# Side-chain replacements in a minibinder against a phage head completion nuclease

The target was the head completion nuclease of Synechococcus phage S-BM3.

Target sequence: MVWCDKNVGVLEWGSEEIVIPYISPVDSRRHRYFPDFYIKVKNKLGKIDKYIIEIKPKYQVKGPKPGKRKTKTYINEVKTYAVNQAKWKAAEEYCLDRRWKFKILTETELGV

Starting minibinder sequence: QRRRFDDDDDDDDDPRERRRRRLLKMMFVRLLAGYIQAIDSDGNDPELLAQYRRALRFALRELRRNGAFDFLFAA

Folding the sequences together gives this model.
Amino acid sequence: MVWCDKNVGVLEWGSEEIVIPYISPVDSRRHRYFPDFYIKVKNKLGKIDKYIIEIKPKYQVKGPKPGKRKTKTYINEVKTYAVNQAKWKAAEEYCLDRRWKFKILTETELGV
Amino acid sequence: QRRRFDDDDDDDDDPRERRRRRLLKMMFVRLLAGYIQAIDSDGNDPELLAQYRRALRFALRELRRNGAFDFLFAA
């Protein structure tokens, strides 16, 4: 494995430690979302950047295909997608309020 | 018919395994931070970006092997 570590100053990080409240579209109640990572970095220009990172397979980001048969499985996929959209909207707002960056990364972005 | 089961045998929570998963997560986080910074700052070094992608692929595979992200990719 070859990697370069000289350009990255990770000052702080957490895994599933940031808590973001959201309203679930399934039950209209307040729930808590725990993103995969929080990362605080100092770049080579000395600026501090703060990220909330969610890693998801591409098919969950795109959602179920419209117009398909309304099986129980399809309905559950639609509900899961709606919940994820609510979570990610709340995470975007959480980050905007704090001047943090929210990123959803799929296998495309990660090259996997 | 329904019984409470208070005794829980959880070998997956071995302290050595928890430490290994945390170390793998830390390696992944450092690589991910470097990758994101390379995209935001440089953007035009395809060889550097390719190196980061290869390292991230390896780190992700190790995390999956150790149960850290299996459910996130399976669902």

All structures and outcomes below were predicted by a model, and none was verified experimentally.

## Phenylalanine 28 to tyrosine and phenylalanine 73 to glutamate

The first step changed binder phenylalanine 28 to tyrosine and phenylalanine 73 to glutamate, and ranked worse than the starting design, which remained the baseline. Phe28, in helix 1, had rested against target Phe37 and Ile55, and the loop residue Phe73 against the same isoleucine. The variant could not be placed reliably. Added polarity probably suited this hydrophobic patch poorly, although neither replacement could be blamed alone.

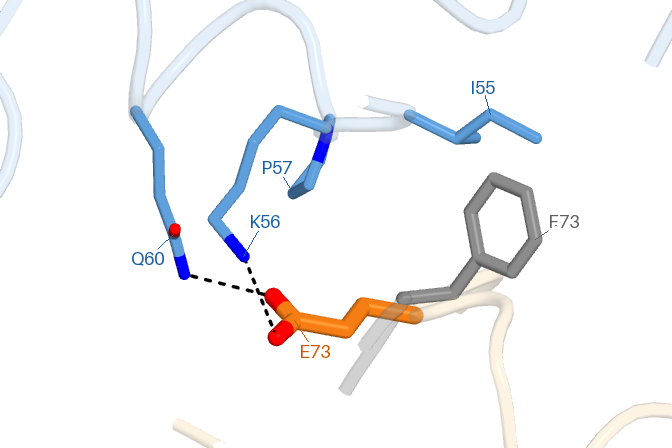
Phenylalanine 73 (gray) to glutamate (orange), with target Ile55, Lys56, Pro57 and Gln60 in blue. Throughout, dashed lines are the polar contacts of just the one model drawn; the text counts only contacts that most of the models share.

## Valine 29 to alanine

Changing valine 29 to alanine in helix 1 weakened the modelled interaction, and the replacement was dropped. Valine had contacted target Trp13, Phe37 and Ile39, whereas alanine reached only the aromatic residues. The binder shifted and its Ala33 met target Ile39, suggesting that a methyl group underfilled the site.

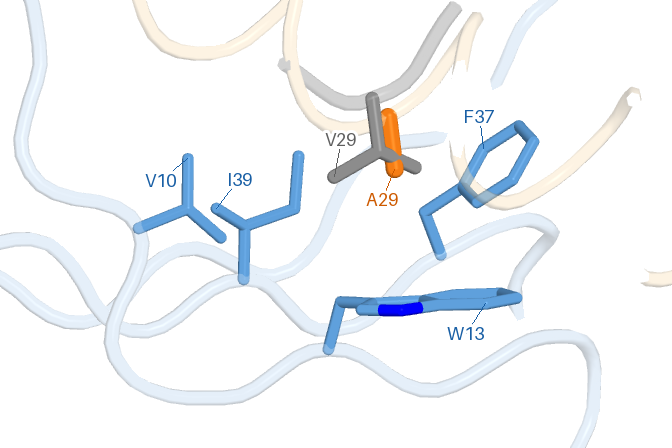
Valine 29 to alanine, beside target Val10, Trp13, Phe37 and Ile39.

## Leucine 48 to glutamate

The replacement of leucine 48 with glutamate in helix 2 left the ranking about the same and was not kept. Leucine had no lasting target contact, and glutamate only grazed target Lys44, apparently too marginally for the opposite charges to help.

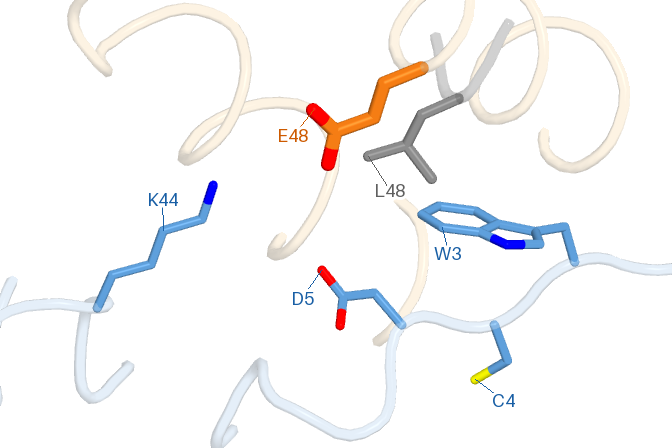
Leucine 48 to glutamate, near target Trp3, Cys4, Asp5 and Lys44.

## Tyrosine 35 to glutamate and leucine 48 to alanine

With tyrosine 35 changed to glutamate and leucine 48 to alanine, the design was predicted to bind far worse, and the baseline stood. Tyr35, in helix 1, had lain against target Glu109 and hydrogen-bonded to its backbone. The variant had no dependable placement. Since position 48 had tolerated glutamate, position 35 was the likelier cause, perhaps through loss of the ring and repulsion from target Glu109.

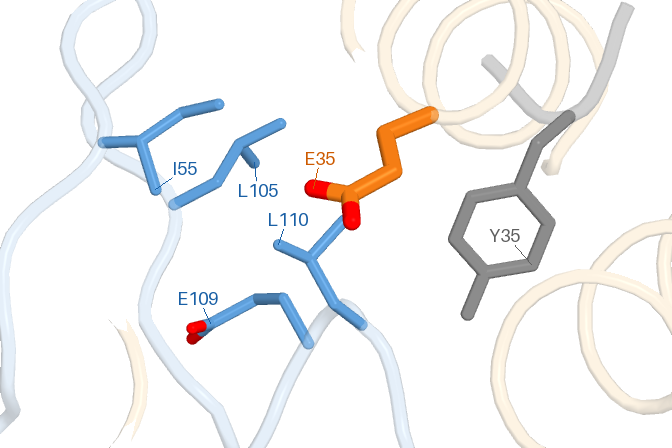
Tyrosine 35 to glutamate, with the variant overlaid on the earlier pose beside target Ile55, Leu105, Glu109 and Leu110.

## Arginine 22 to tryptophan

Changing arginine 22 to tryptophan in helix 1 made little difference to predicted binding and was not carried forward. Both side chains leaned on target Trp13, so an aromatic partner seemed to offer no advantage there. In the binder's terminal loop, Phe71 took over from Phe73 at target Ile55.

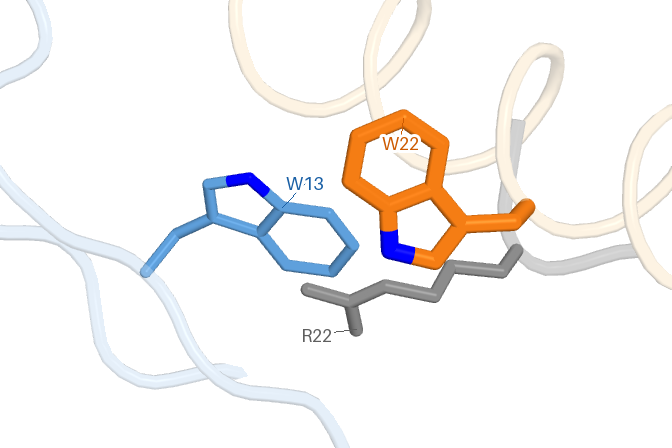
Arginine 22 to tryptophan, next to target Trp13.

## Alanine 55 to glutamate

This step changed alanine 55 to glutamate in helix 2 and ranked about level with the baseline, which was retained. Neither residue engaged the target consistently. The pose moved and binder Phe73 left target Ile55 at no evident cost, suggesting that this contact was dispensable.

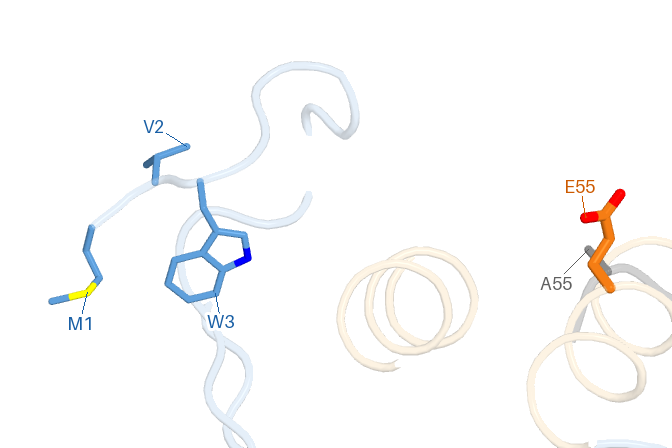
Alanine 55 to glutamate, with target Met1, Val2 and Trp3.

## Phenylalanine 28 to methionine and aspartate 40 to leucine

Changing phenylalanine 28 to methionine and aspartate 40 to leucine, both in helix 1, made binding less likely by the model, and neither was kept. Asp40 had formed a hydrogen bond with target Tyr51 and a salt bridge with target Lys101, which a leucine side chain cannot do. Methionine removed the ring lying against target Phe37 and Ile55. Either loss could have mattered, and the variant's position on the target was uncertain.

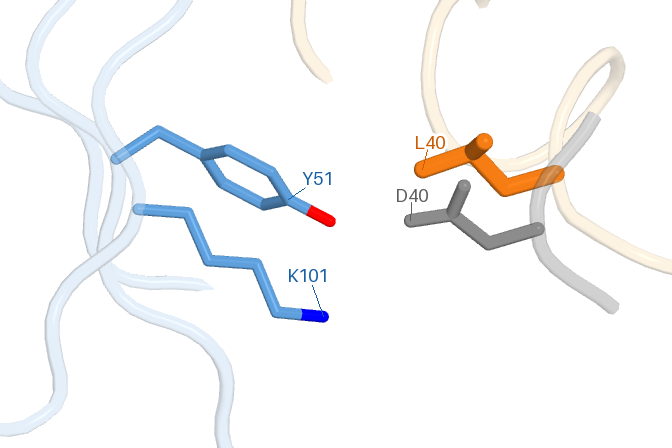
Aspartate 40 to leucine, beside target Tyr51 and Lys101.

## Arginine 53 to tyrosine and alanine 55 to tyrosine

The modelled interaction was essentially unchanged when arginine 53 and alanine 55, in helix 2, both became tyrosine. Tyr53 settled against target Leu110 and Gly111, which arginine had only brushed, and Tyr55 reached target Met1. Additional contact thus did not guarantee a better ranking, and the baseline stayed.

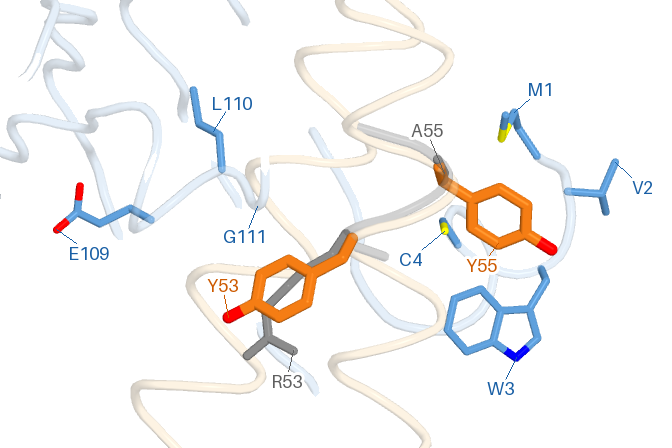
Arginine 53 and alanine 55 to tyrosine, with target Met1 through Cys4 and Glu109 through Gly111.

## Lysine 25 to arginine and glutamine 37 to lysine

A variant changing lysine 25 to arginine and glutamine 37 to lysine in helix 1 ranked worse and was set aside. Lys25 had contacted target Trp13 and hydrogen-bonded to target Ser15, whereas arginine only skimmed the tryptophan. Gln37 had hydrogen-bonded to target Asp49 and Tyr51, whereas lysine, in a shifted pose, simply lay against target Val41. The lost hydrogen bonds offered a plausible explanation, but the two positions could not be separated.

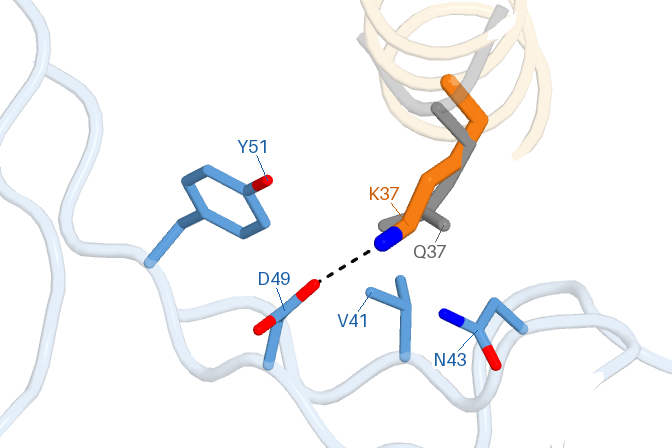
Glutamine 37 to lysine, among target Val41, Asn43, Asp49 and Tyr51.

## Isoleucine 36 to leucine

Changing isoleucine 36 to leucine in helix 1 strengthened the modelled interaction, and this design became the baseline. Both isomers contacted target Tyr51. Elsewhere, binder Leu72 gained target Ile55, while binder Asp42 lost its salt bridge to target Lys44. Leucine branches farther from the backbone and generally favors helices, which may have helped, but the contacts did not clearly explain the gain.

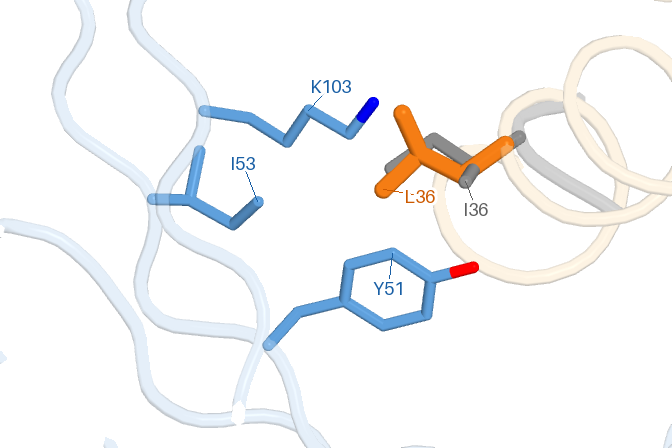
Isoleucine 36 to leucine, beside target Tyr51, Ile53 and Lys103.

## Phenylalanine 28 to glutamine

The replacement of phenylalanine 28 with glutamine ranked far worse than the new baseline and was discarded. Glutamine lost target Ile55 and kept only a glancing contact with target Phe37. This step isolated position 28 and, consistent with the paired tyrosine and methionine variants, suggested that the patch preferred a nonpolar aromatic ring.

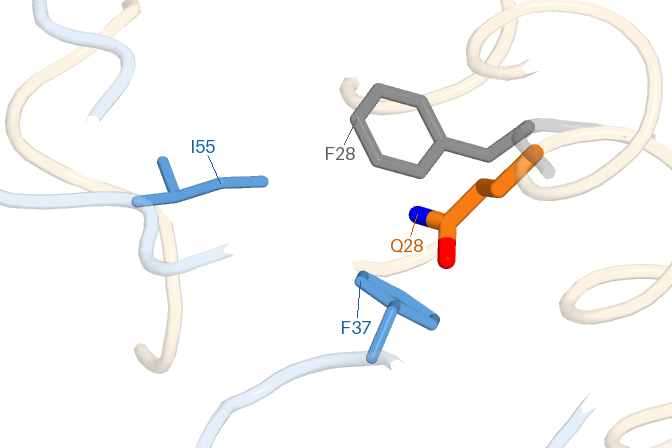
Phenylalanine 28 to glutamine, with target Phe37 and Ile55.

## Valine 29 to leucine

With valine 29 changed to leucine, the design was far less likely to bind, by the model, so valine stayed. Leucine retained target Trp13 but lost target Phe37 and Ile39, and in the shifted pose binder Phe28 and Leu32 left target Ile55 and Ile53, respectively. Since alanine had also ranked worse, the site appeared to select for size as well as hydrophobicity.

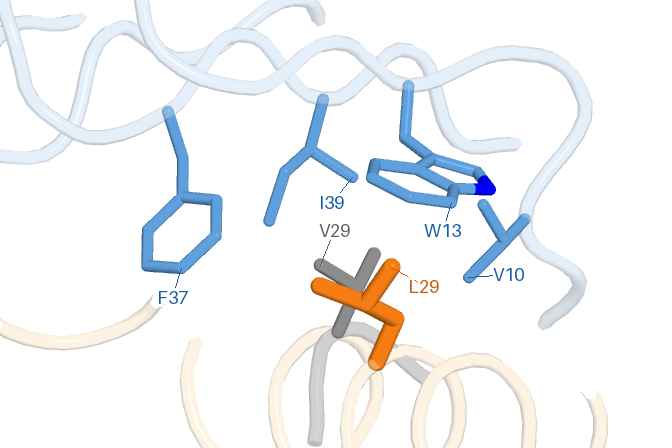
Valine 29 to leucine, near target Val10, Trp13, Phe37 and Ile39.

## Arginine 57 to histidine and leucine 60 to phenylalanine

Changing arginine 57 to histidine and leucine 60 to phenylalanine in helix 2 gave a design predicted to bind far better, and both joined Leu36 in the baseline. Histidine preserved arginine's hydrogen bond to the backbone of target Gly111 and added close contact with that residue and target Leu110. Phe60, like leucine before it, lay against target Leu110, which binder Phe28 also reached as the pose shifted. Gathering rings around this leucine probably improved its burial, though neither replacement could be credited alone. Some contacts were given up, including that of binder Lys25 with target Trp13.

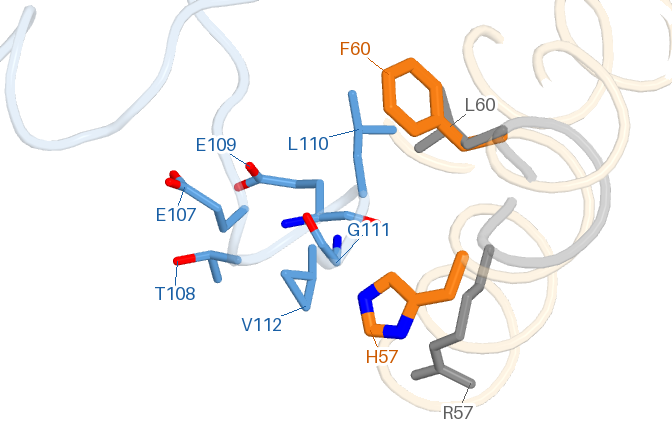
Arginine 57 to histidine and leucine 60 to phenylalanine, along target Glu107 through Val112.

## Tyrosine 52 to asparagine

The modelled interaction became far weaker on changing tyrosine 52 to asparagine in helix 2, and the replacement was rejected. Tyrosine had only brushed target Trp3, and asparagine made no lasting contact, which hardly explained so large an effect. The pose shifted, possibly because asparagine supported the helix or its packing less well.

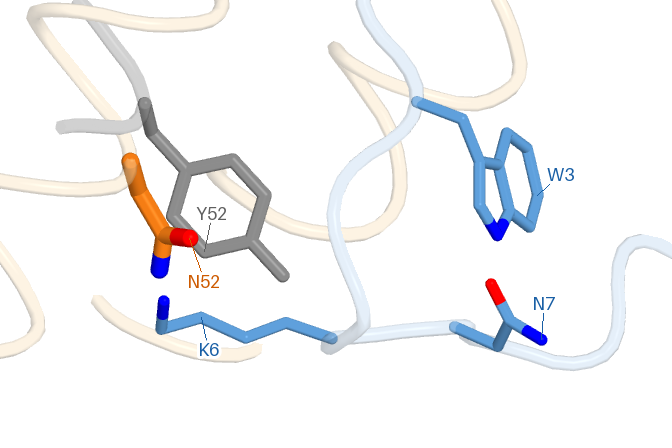
Tyrosine 52 to asparagine, near target Trp3, Lys6 and Asn7.

## Lysine 25 to arginine and methionine 26 to arginine

Changing both lysine 25 and methionine 26 to arginine ranked far worse, leaving the baseline in place. Neither helix 1 position held a steady target contact in this baseline or in the variant. Elsewhere, binder Phe69 lost target Trp13 and Ser15, and binder Leu32 lost target Phe37, so the effect was presumably indirect.

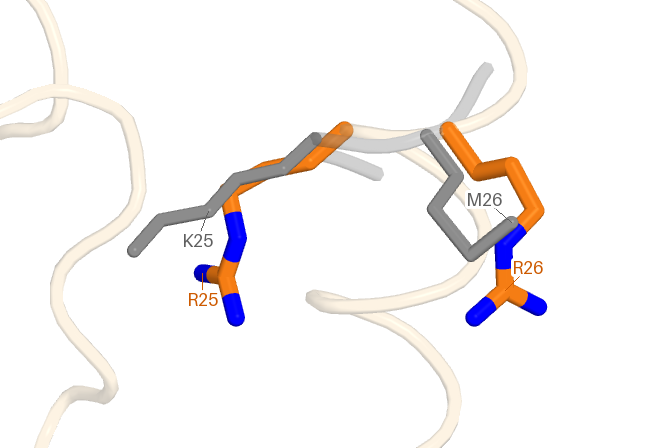
Lysine 25 and methionine 26 to arginine, with no target residue near enough to draw.

## Lysine 25 to arginine and aspartate 42 to glycine

When lysine 25 became arginine and the loop residue aspartate 42 became glycine, predicted binding stayed about the same, and neither was adopted. Both positions lacked persistent target contacts before and after. Arg25 was tolerated here, which pointed to methionine 26 to arginine as the likelier cause of the preceding decline.

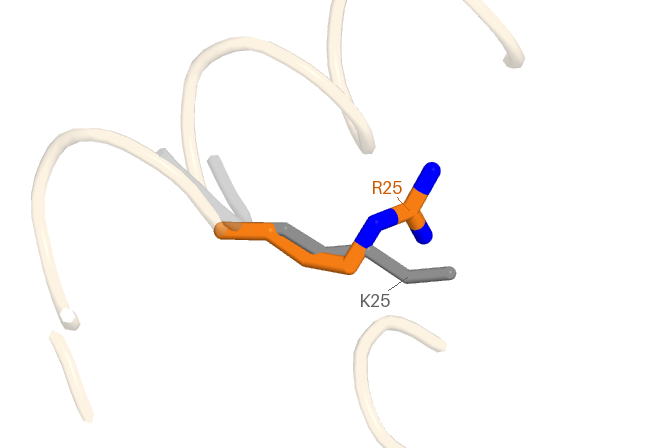
Lysine 25 to arginine, with no target residue close enough to show.

## Aspartate 6 to arginine

Changing aspartate 6 to arginine left the ranking essentially unaltered, and the baseline was kept. Neither side chain at this loop position held on to the target, which probably explained why reversing the charge mattered so little.

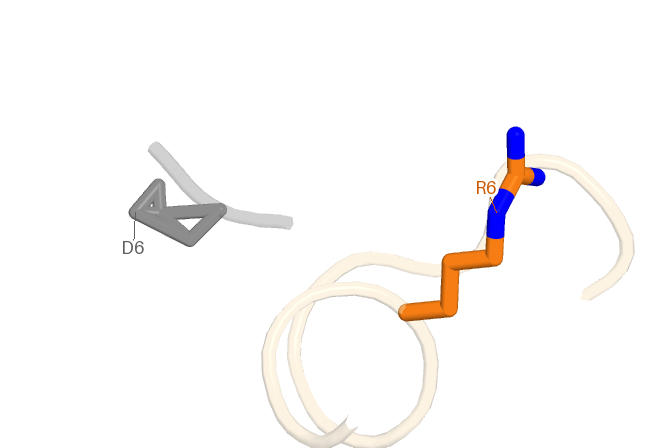
Aspartate 6 to arginine, with the old binder overlaid on the new pose and no target residue within drawing range.

## Leucine 36 to tyrosine and phenylalanine 71 to alanine

A design changing leucine 36 to tyrosine and phenylalanine 71 to alanine was predicted to bind far worse and was not retained. Tyrosine kept leucine's contacts with target Tyr51, Ile53 and Lys103. In the loop, alanine lost all of phenylalanine's contacts with target Ser15, Glu16, Asp36 and Phe37. That loss was the more visible explanation, but the bulkier tyrosine might also have contributed, since the pose shifted.

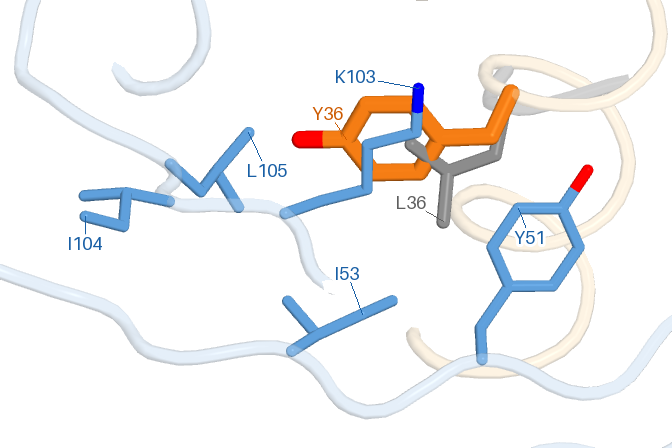
Leucine 36 to tyrosine, among target Tyr51, Ile53, Lys103, Ile104 and Leu105.

## The resulting design and the target's preferences

The best design overall carried isoleucine 36 to leucine, arginine 57 to histidine and leucine 60 to phenylalanine. It ranked far better than the start, and its interface was predicted with confidence.

Final sequence: QRRRFDDDDDDDDDPRERRRRRLLKMMFVRLLAGYLQAIDSDGNDPELLAQYRRALHFAFRELRRNGAFDFLFAA

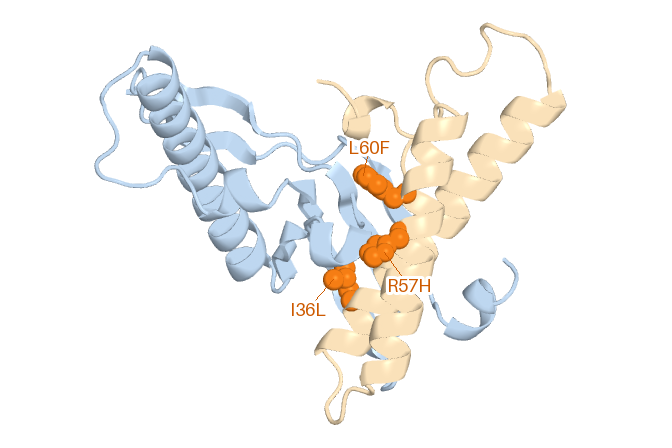
The whole final complex, with the target pale blue, the binder pale orange and side chains differing from the start as orange spheres.

The predictions favored a closely fitted hydrophobic face on helix 1: phenylalanine at 28 against target Phe37, Ile55 and Leu110, valine at 29 against target Trp13 and Ile39, and leucine at 36 against target Tyr51, Ile53 and Lys103. Binder Leu32 shared this face but was never varied. On helix 2, they favored histidine at 57 together with phenylalanine at 60 around target Leu110.

Support for other positions came only from paired replacements. It pointed to tyrosine at 35 beside target Glu109, glutamine at 37 for hydrogen bonds to target Asp49 and Tyr51, aspartate at 40 for salt bridges to target Lys101 and Lys103, and a large hydrophobic residue at 71, which covered target Phe37 alongside binder Phe69 and Leu72.

The predictions disfavored a polar residue at binder position 28, a smaller or larger one at 29, asparagine at 52 and probably arginine at 26, the last two despite little direct contact. Binder positions 6, 22, 42, 48, 53 and 55 each accepted a replacement without predicted benefit.